# Mutating an antibody Fv against the Alba protein

Alba is a DNA/RNA-binding protein of the archaeon *Methanococcus maripaludis*.

Target sequence: MDNIVYVGNKGVMNYVLAVITQFNSENAQEVIVKARGKAISRAVDVEEMVTKRFMPEVKIKEINLGTDHIQGEDGKSINVSTIEIILFK

The binder was an antibody Fv, numbered sequentially along each chain.

Starting design: VH: EVTLKESGPALVKPTQTLTLTCTFSGFSLSDKVAGVGWIRQPPGKALEWLANIFKFDYQEYNPSLKNRLTISKDTSKNQVVLTMTNMDPVDTATYYCARAVRLRIVVWGQGTMVTVSS VL: DIQMTQSPSSLSASVGDRVTITCLASEDLDNDVAWYQQKPGKAPKLLIYAASKLQSGVPSRFSGSGSGTDYTLTISSLQPEDFATYYCQQLFDSPYTFGGGTKVEIK

Co-folded model of the target and the binder:
């Protein structure tokens, strides 16, 4: 069962409601919020809204930071910061 | 069956504050992905989203109207209230409340026409 | 704000025709598009969500397609009860803007 929400460019509420759906409608015990680059700030916003407002029973289990090596538009490798926030109830 | 009904004044004078109440049945705002939204439609014109309210009184507002709008709920009465300050004739419209699931608007109320004139 | 340019603004068609209505967004919506039908004097009704998913109770002659900035509502065989104005809405980011509407008239 896929329980990952990948945070991209949508407004924060899209991702918040996706996380809540995983916990409530899909009965997940853990949901992983992933983002990279500029989306990392939004991933933290998603998490805080979930744990502080919508589902206070959900807690942060783990936060993992990393680097991805991706191919840029010119074909060269670029390094992008990543975050993985593991939420559980 | 899910229903929503808007209530409030049909006529408001310029500069006054409009207060609209949405009374709903057939669902509860205790569902964490459920919300109530407000949308308006000036006569013969397109729809304009105004605000949403979700669990724990989390609100979103149309930024162009944010300083004029307040949305709140009374869960004991199954009601959501929209307040819009400093009304102007351009605000003449049919105002709808609606049930949102996540962000999509799944059920609309019948609407209430509000006219703003002297 | 994300602009939703809907075309055409109106059209006339015969019963049985295939009708296509287009919304062009000012930025990539990642399929966060809904379509609504509004009959005169009535509240809108949800037809399609997530660009292509049919809402429960909506006839299968309605379908949605598209991606990125270009989205389409199709009525495969127009019926007399399909006389209405149709609106797209983006749900990608606040404010959740609507298209200008397409009035469909039955010949």
């Amino acid at each position: 069962m896929d329980n990952i929400v990948y945070v991209g460019n949508k407004g924060v509420m899209n991702y918040v409601l996706a996380v809540i759906t995983q916990f409530n409608s899909e009965n997940a015990q853990e949901v992983i919020v992933k983002a990279r680059g500029k989306a990392i700030s939004r991933a933290v916003d998603v998490e805080e809204m979930v744990t502080k407002r919508f589902m206070p029973e959900v807690k942060i289990k783990e936060i993992n930071l990393g680097t991805d090596h991706i191919q840029g538009e010119d074909g060269k490798s670029i390094n992008v910061s990543t975050i993985e926030i593991i939420l559980f109830k | 069956e899910v229903t929503l009904k808007e209530s409030g004044p049909a006529l408001v004078k310029p500069t006054q504050t409009l207060t609209l109440t949405c009374t709903f049945s057939g669902f509860s705002l205790s569902d964490k992905v459920a919300g109530v939204g407000w949308i308006r439609q000036p006569p013969g014109k397109a729809l304009e989203w105004l605000a949403n309210i979700f669990k724990f009184d989390y609100q979103e507002y149309n930024p162009s109207l944010k300083n004029r709008l307040t949305i709140s709920k009374d869960t004991s009465k199954n009601q959501v209230v929209l307040t819009m300050t400093n009304m102007d004739p351009v605000d003449t419209a049919t105002y709808y409340c609606a049930r949102a699931v996540r962000l999509r608007i799944v059920v609309w109320g019948q609407g209430t026409m509000v006219t703003v004139s002297s | 704000d994300i602009q939703m340019t809907q075309s055409p603004s109106s059209l006339s068609a015969s019963v049985g025709d295939r009708v296509t209505i287009t919304c062009l967004a000012s930025e990539d919506l990642d399929n966060d598009v809904a379509w609504y039908q509004q009959k005169p004097g009535k509240a809108p009704k949800l037809l399609i969500y997530a660009a292509s998913k049919l809402q429960s109770g909506v006839p299968s002659r309605f379908s949605g397609s598209g991606s990125g900035t270009d989205y389409t509502l199709t009525i495969s065989s127009l019926q007399p009860e399909d006389f209405a104005t149709y609106y797209c809405q983006q749900l990608f980011d606040s404010p959740y803007t609507f298209g200008g509407g397409t009035k469909v008239e039955i010949k």

The site comprised a largely hydrophobic helical surface, including target M13, L17, I20 and F54, and a neighbouring loop carrying target K10. All structures and effects on binding were computational predictions, not measurements.

## Round 1

Light D30Q+D32Y+F92Y+D93S replaced residues lying against target N9, K10 and G11, including light D32, which formed a salt bridge with target K10. The variant's affinity probably sank below that of the starting design. No reliable pose emerged, but removing three carboxylates near a lysine plausibly cost electrostatic attraction.

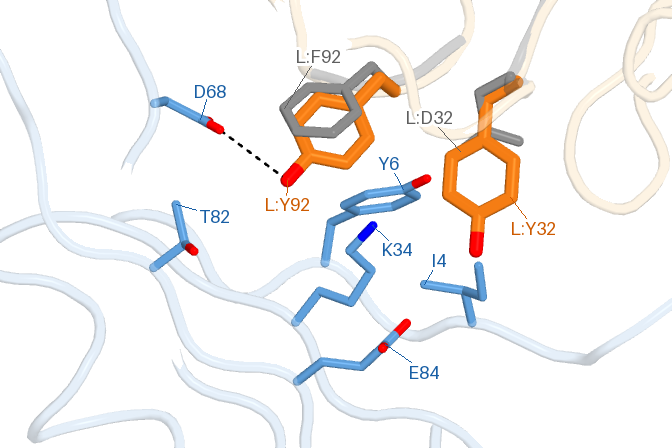
Light F92Y+D32Y near target Y6, K34 and E84, with the old binder superposed on the new pose (old side chains gray, new orange, target blue). The close-ups each come from a single predicted structure, whose polar contacts are dashed; the text goes by what most predictions agree on, which may be fewer bonds.

## Round 2

Heavy K32I+Y58M replaced a lysine that touched target M55 and paired with E57, and a tyrosine contacting target M13, M49, R53 and F54. When these mutations entered the binder, predicted affinity held, and they were not kept. The isoleucine lay against target I20, N24, F54 and M55, while the methionine retained only target R53 and F54, so gains and losses may have cancelled.

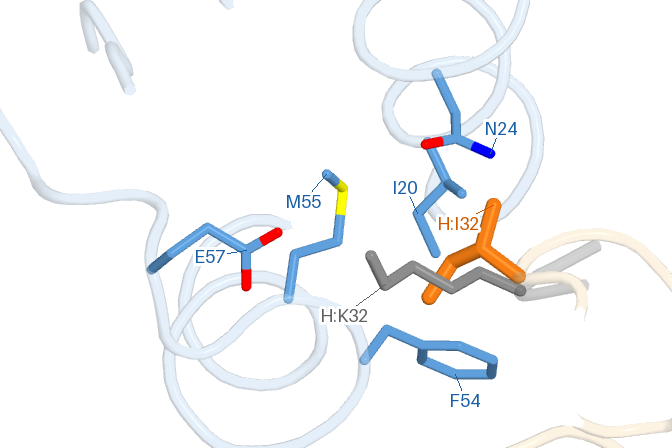
Heavy K32I beside target I20, N24, F54, M55 and E57.

## Round 3

Heavy F54W+F56G changed two phenylalanines, the first touching target M13 and F54, the second target R53, F54 and P56. With both mutations in place, Alba was predicted to be engaged about as well as by the starting design, which was retained. The larger tryptophan also reached target L17, but glycine only grazed target R53 and heavy L103 lost its packing, perhaps offsetting the gain.

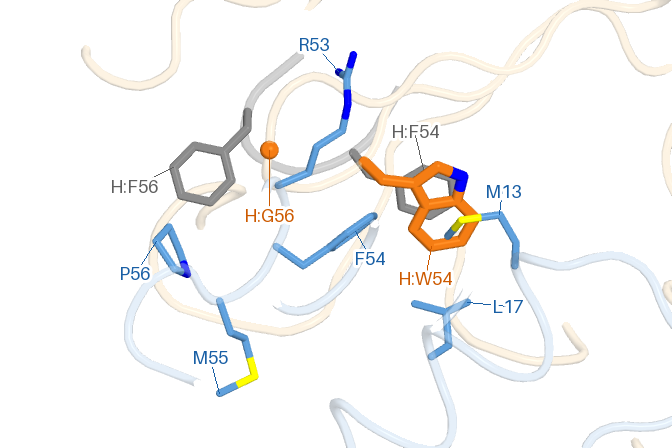
Heavy F54W+F56G beside target M13, L17, R53 and F54.

## Round 4

Heavy V33I+F54W paired the same tryptophan with enlargement of a valine resting on target L17 and I20. Computed affinity roughly matched that of the starting design, which again stood. Tryptophan reached target L17 while isoleucine kept only target I20, suggesting that packing had merely been redistributed.

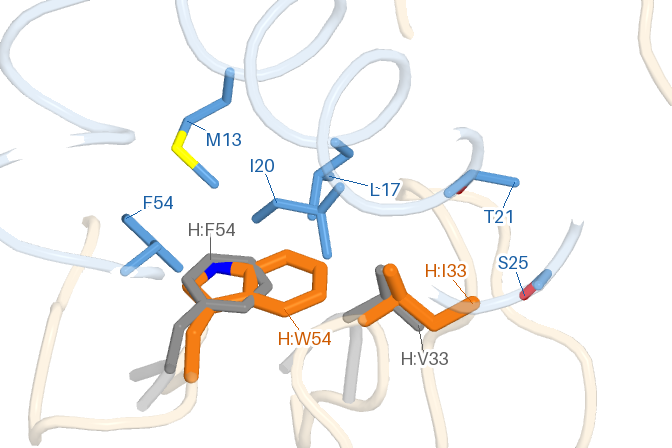
Heavy V33I+F54W beside target M13, L17, I20 and F54.

## Round 5

Heavy R102L + light D32Y replaced an arginine lying on target L17 and A18, and the aspartate paired with target K10. This variant's affinity probably fell below that of the starting design. It could not be placed with confidence. The missing salt bridge was a plausible cause, although the leucine may have contributed.

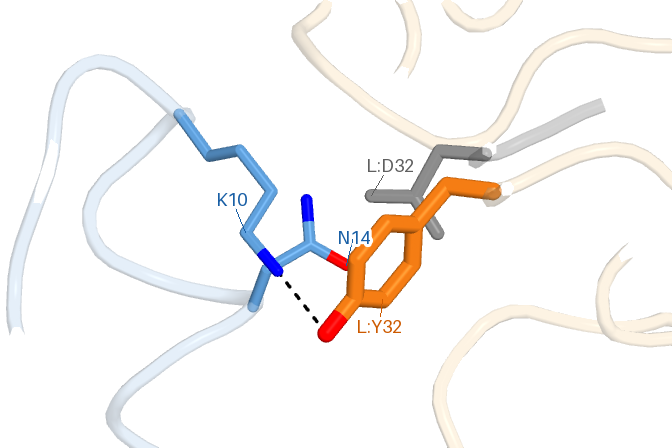
Light D32Y with target K10 and N14.

## Round 6

Heavy F54T+R102Y altered the ring touching target M13 and F54, and the arginine against target L17 and A18. When the pair was introduced, predicted affinity fell. No dependable structure was available to explain this, though a small polar threonine would probably cover the hydrophobic surface poorly.

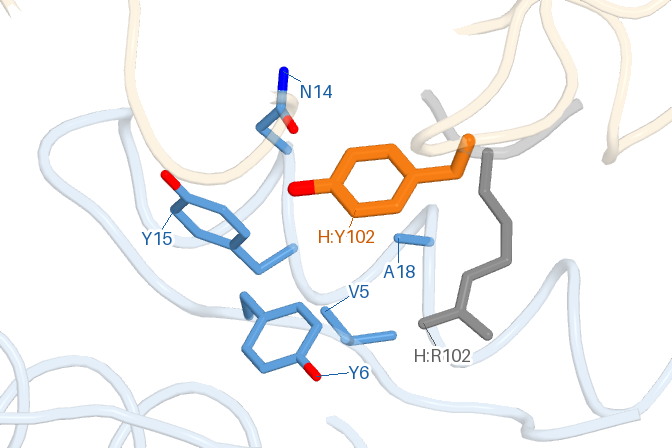
Heavy R102Y near target N14, Y15 and A18, with the old binder superposed on the new pose.

## Round 7

Heavy K32L+V33I+F54W+F56G combined the mutations of rounds 3 and 4 with replacement of the lysine contacting target M55 and E57. With all four in place, Alba was predicted to be engaged far better, and this became the best design so far.

Leucine traded the salt bridge for packing against target I20, N24, F54 and M55. Isoleucine covered target L17 and I20, and tryptophan target M13, L17 and F54. The glycine backbone hydrogen-bonded to target R53, and heavy K55 to the backbone of target F54. A more continuous hydrophobic contact probably helped, but no single mutation could be credited.

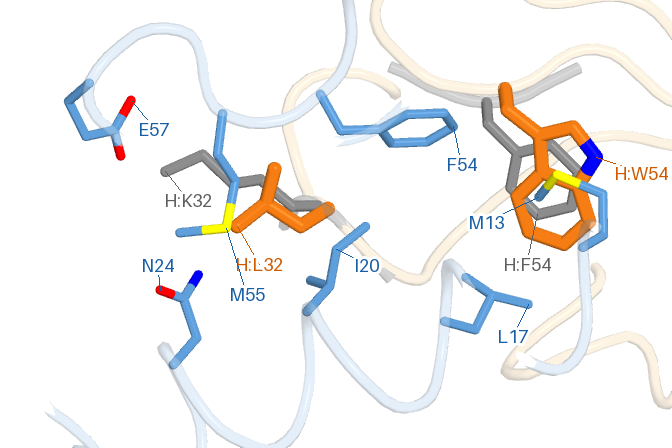
Heavy K32L+F54W beside target M13, L17, I20, F54 and M55.

## Round 8

Heavy K55Y+G56Y+Y58Q + light D93L changed both newly hydrogen-bonded residues, the tyrosine spanning target M13, M49, R53 and F54, and an aspartate touching target G11. Computed affinity decreased sharply relative to the best design so far. The pose was uncertain, leaving crowding at heavy 56 and loss of aromatic packing at heavy 58 as conjectures.

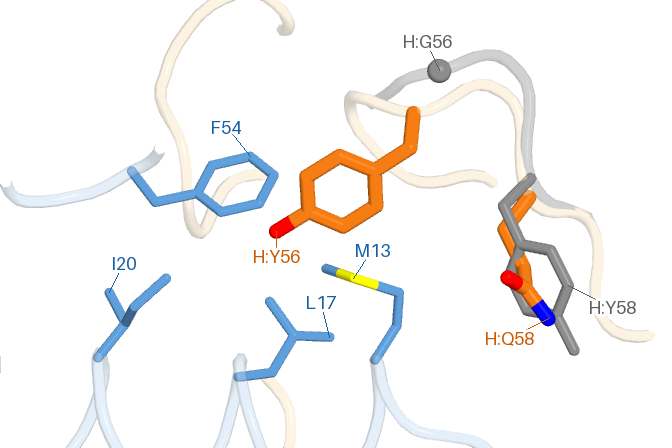
Heavy G56Y+Y58Q near target M13, L17, I20 and F54, with the old binder superposed on the new pose.

## Round 9

Heavy I33L+Y58L replaced the isoleucine on target L17 and I20, and the same broadly packed tyrosine. The variant's affinity probably stayed level with that of the round 7 design, which was retained. The leucines preserved the contacts except that with target M13, suggesting that aliphatic side chains could serve at both positions.

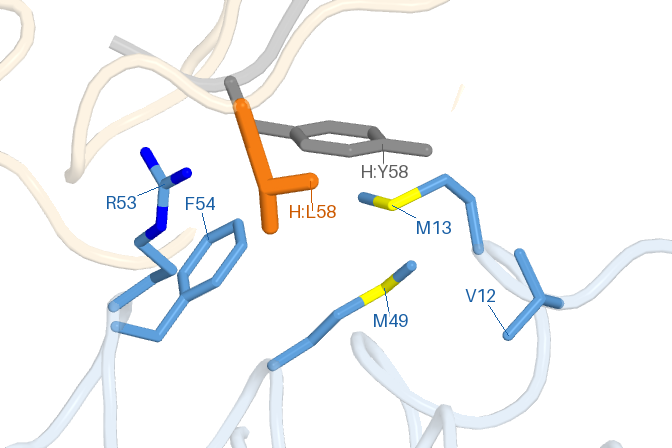
Heavy Y58L beside target M13, M49, R53 and F54.

## Round 10

Heavy L32S+W54F+R102G + light F92D altered two hydrophobic contacts from round 7, an arginine now hydrogen-bonded to target T21, and a ring on target N9 and K10. When these were introduced, predicted affinity held, and the variant was set aside. Serine hydrogen-bonded to target N24, phenylalanine fell short of target L17, and light D92 preserved the backbone bonds to target G11 and N14. New contacts, including a bond from the heavy D57 backbone to target R53, may have balanced the lost packing.

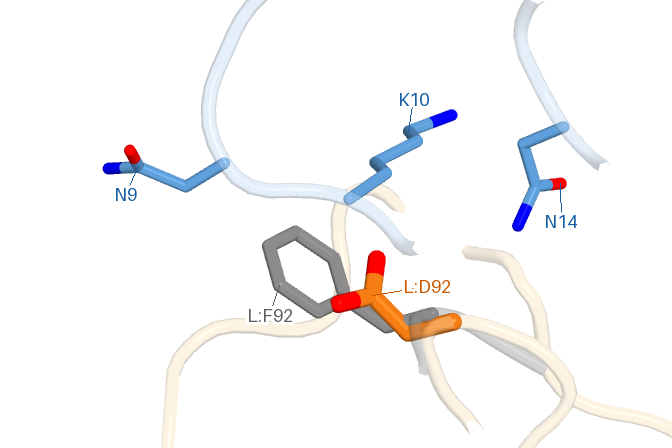
Light F92D beside target N9, K10 and N14.

## Round 11

Heavy A34T+R102G changed an alanine with no persistent target contact and the arginine bonded to target T21. With this pair in place, modelled engagement surpassed the best design so far, and both were carried forward. Threonine made no stable contact and glycine only brushed target L17. Heavy L103 gained target M13, while heavy W54, Y58 and E60 lost some packing. The contacts did not explain the gain, which might reflect altered loop conformation.

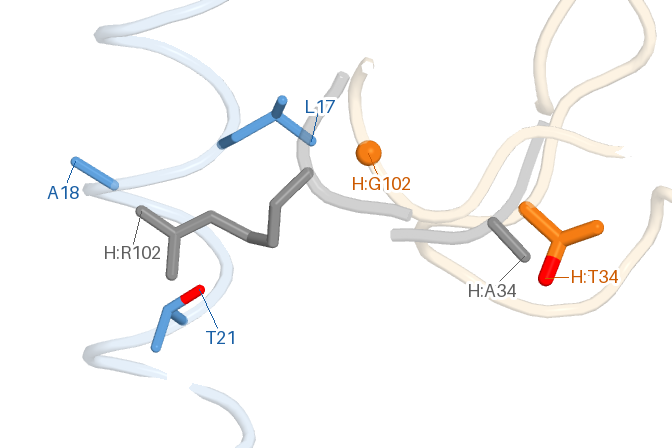
Heavy A34T+R102G with target L17, A18 and T21.

## Round 12

Heavy G35A+K55A replaced a glycine lacking stable target contact and the lysine that touched and hydrogen-bonded to target F54. Computed affinity increased relative to the best design so far, and both were adopted. Neither alanine engaged Alba steadily. Heavy W54 regained target L17, while heavy G56 lost its bond to target R53 and heavy L103 left target M13. Any benefit was probably indirect, perhaps through positioning of the tryptophan.

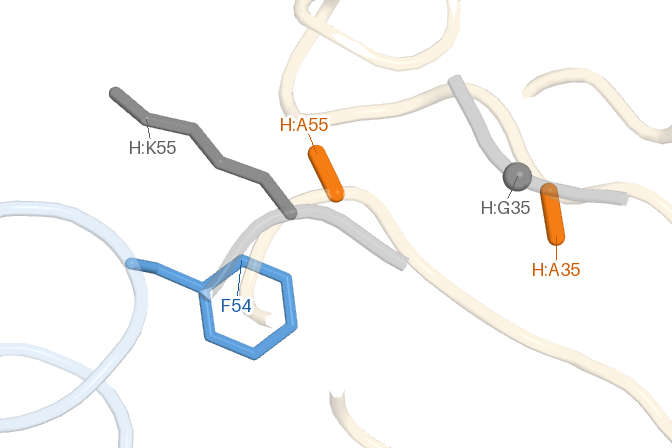
Heavy G35A+K55A with target F54.

## Round 13

Heavy L32S+W54F+G56R + light L91T changed the leucine on target I20, F54 and M55, the tryptophan on target M13, L17 and F54, the glycine near target R53, and a leucine whose backbone bonded to target N14. When these entered the binder, predicted affinity fell. Arginine added bonds to target R53, and phenylalanine and threonine preserved the existing contacts, but serine touched only target I20 and heavy D57 lost its bond to target R53. Reduced hydrophobic burial may have outweighed the gains, although heavy L32S+W54F had been tolerated in the different context of round 10.

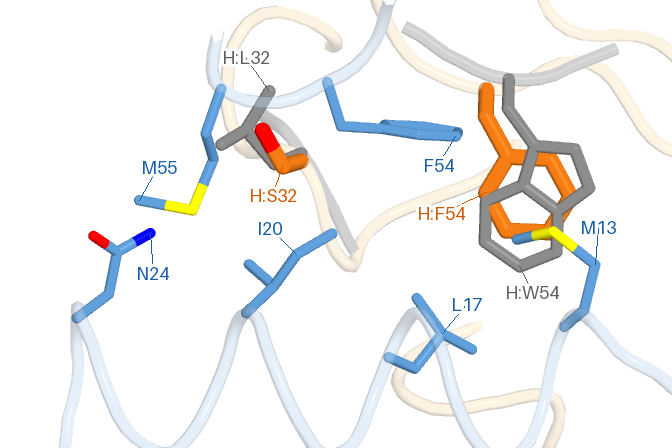
Heavy L32S+W54F beside target M13, L17, I20, F54 and M55.

## Round 14

Heavy I33V+T34V+Q59K+A100V shortened the isoleucine on target L17 and I20 and changed three residues without lasting target contacts. Computed affinity approximately matched the best design so far, so none was kept. Heavy V33 preserved the packing and the others gained no contacts, consistent with tolerance at these positions.

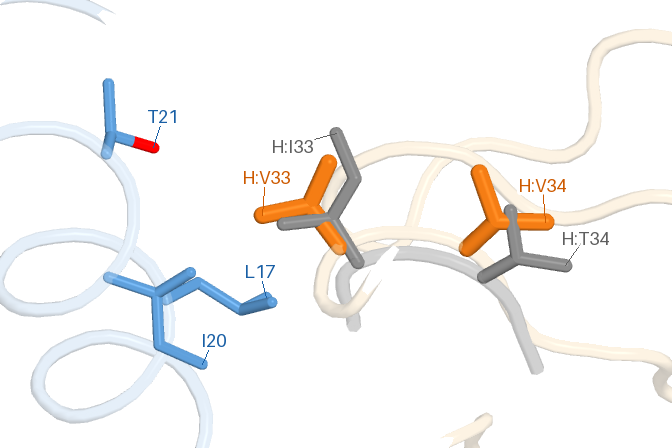
Heavy I33V+T34V with target L17, I20 and T21.

## Round 15

Heavy L32M + light D32W replaced the leucine against target I20, F54 and M55, and the aspartate paired with target K10. The variant's affinity probably sank far below that of the best design so far. Methionine lost target M55, while tryptophan touched target K10 and N14 without a salt bridge. As in rounds 1 and 5, an aromatic ring seemed a poor substitute for the charge, though this position was never mutated alone.

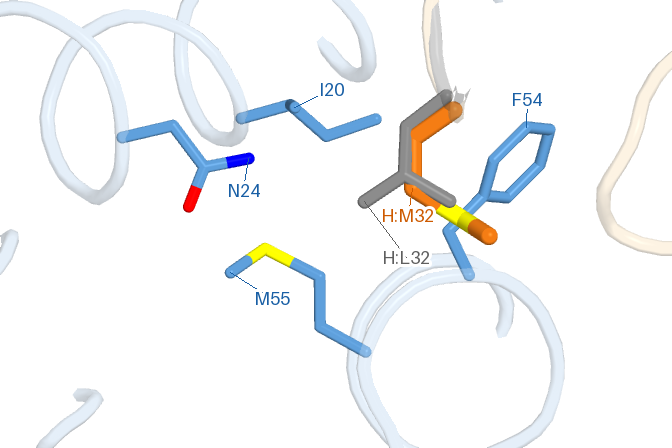
Heavy L32M beside target I20, N24, F54 and M55.

## The final design and the preferences of the site

The best design overall came from round 12 and was predicted to bind far better than the starting design. It carried heavy K32L+V33I+A34T+G35A+F54W+K55A+F56G+R102G, with the light chain unchanged.

Final design: VH: EVTLKESGPALVKPTQTLTLTCTFSGFSLSDLITAVGWIRQPPGKALEWLANIWAGDYQEYNPSLKNRLTISKDTSKNQVVLTMTNMDPVDTATYYCARAVGLRIVVWGQGTMVTVSS VL: DIQMTQSPSSLSASVGDRVTITCLASEDLDNDVAWYQQKPGKAPKLLIYAASKLQSGVPSRFSGSGSGTDYTLTISSLQPEDFATYYCQQLFDSPYTFGGGTKVEIK

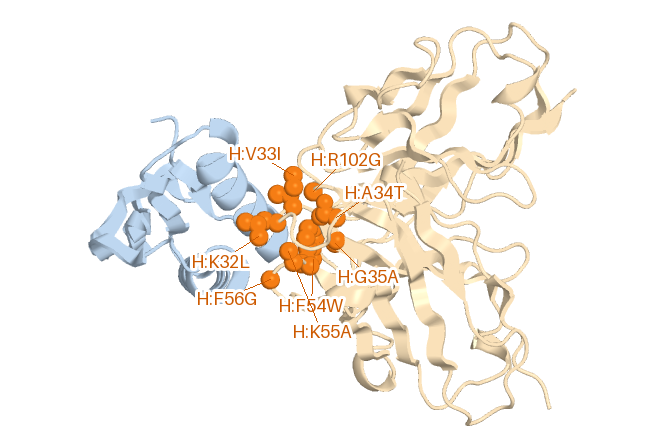
The final complex, with Alba pale blue, the binder pale orange and the mutated side chains as orange spheres.

The predictions favored hydrophobic coverage of target M13, L17, I20, M49, F54 and M55. This came from leucine at heavy 32, an aliphatic residue at heavy 33, an aromatic ring at heavy 54 (tryptophan in the best design), and tyrosine or leucine at heavy 58, supported by heavy L103. Small residues at heavy 55, 56 and 102 accompanied the gains, as did heavy T34 and A35, but always in combination with other mutations.

At the target loop, the predictions favored aspartates at light 30 and 32 facing target K10, together with backbone hydrogen bonds from light 91 and 92 to target N14 and from light 92 to target G11. They argued most consistently against an aromatic replacement for light D32, and more tentatively against a small polar residue at heavy 54, leucine or tyrosine at heavy 102, and added bulk at heavy 55 and 56.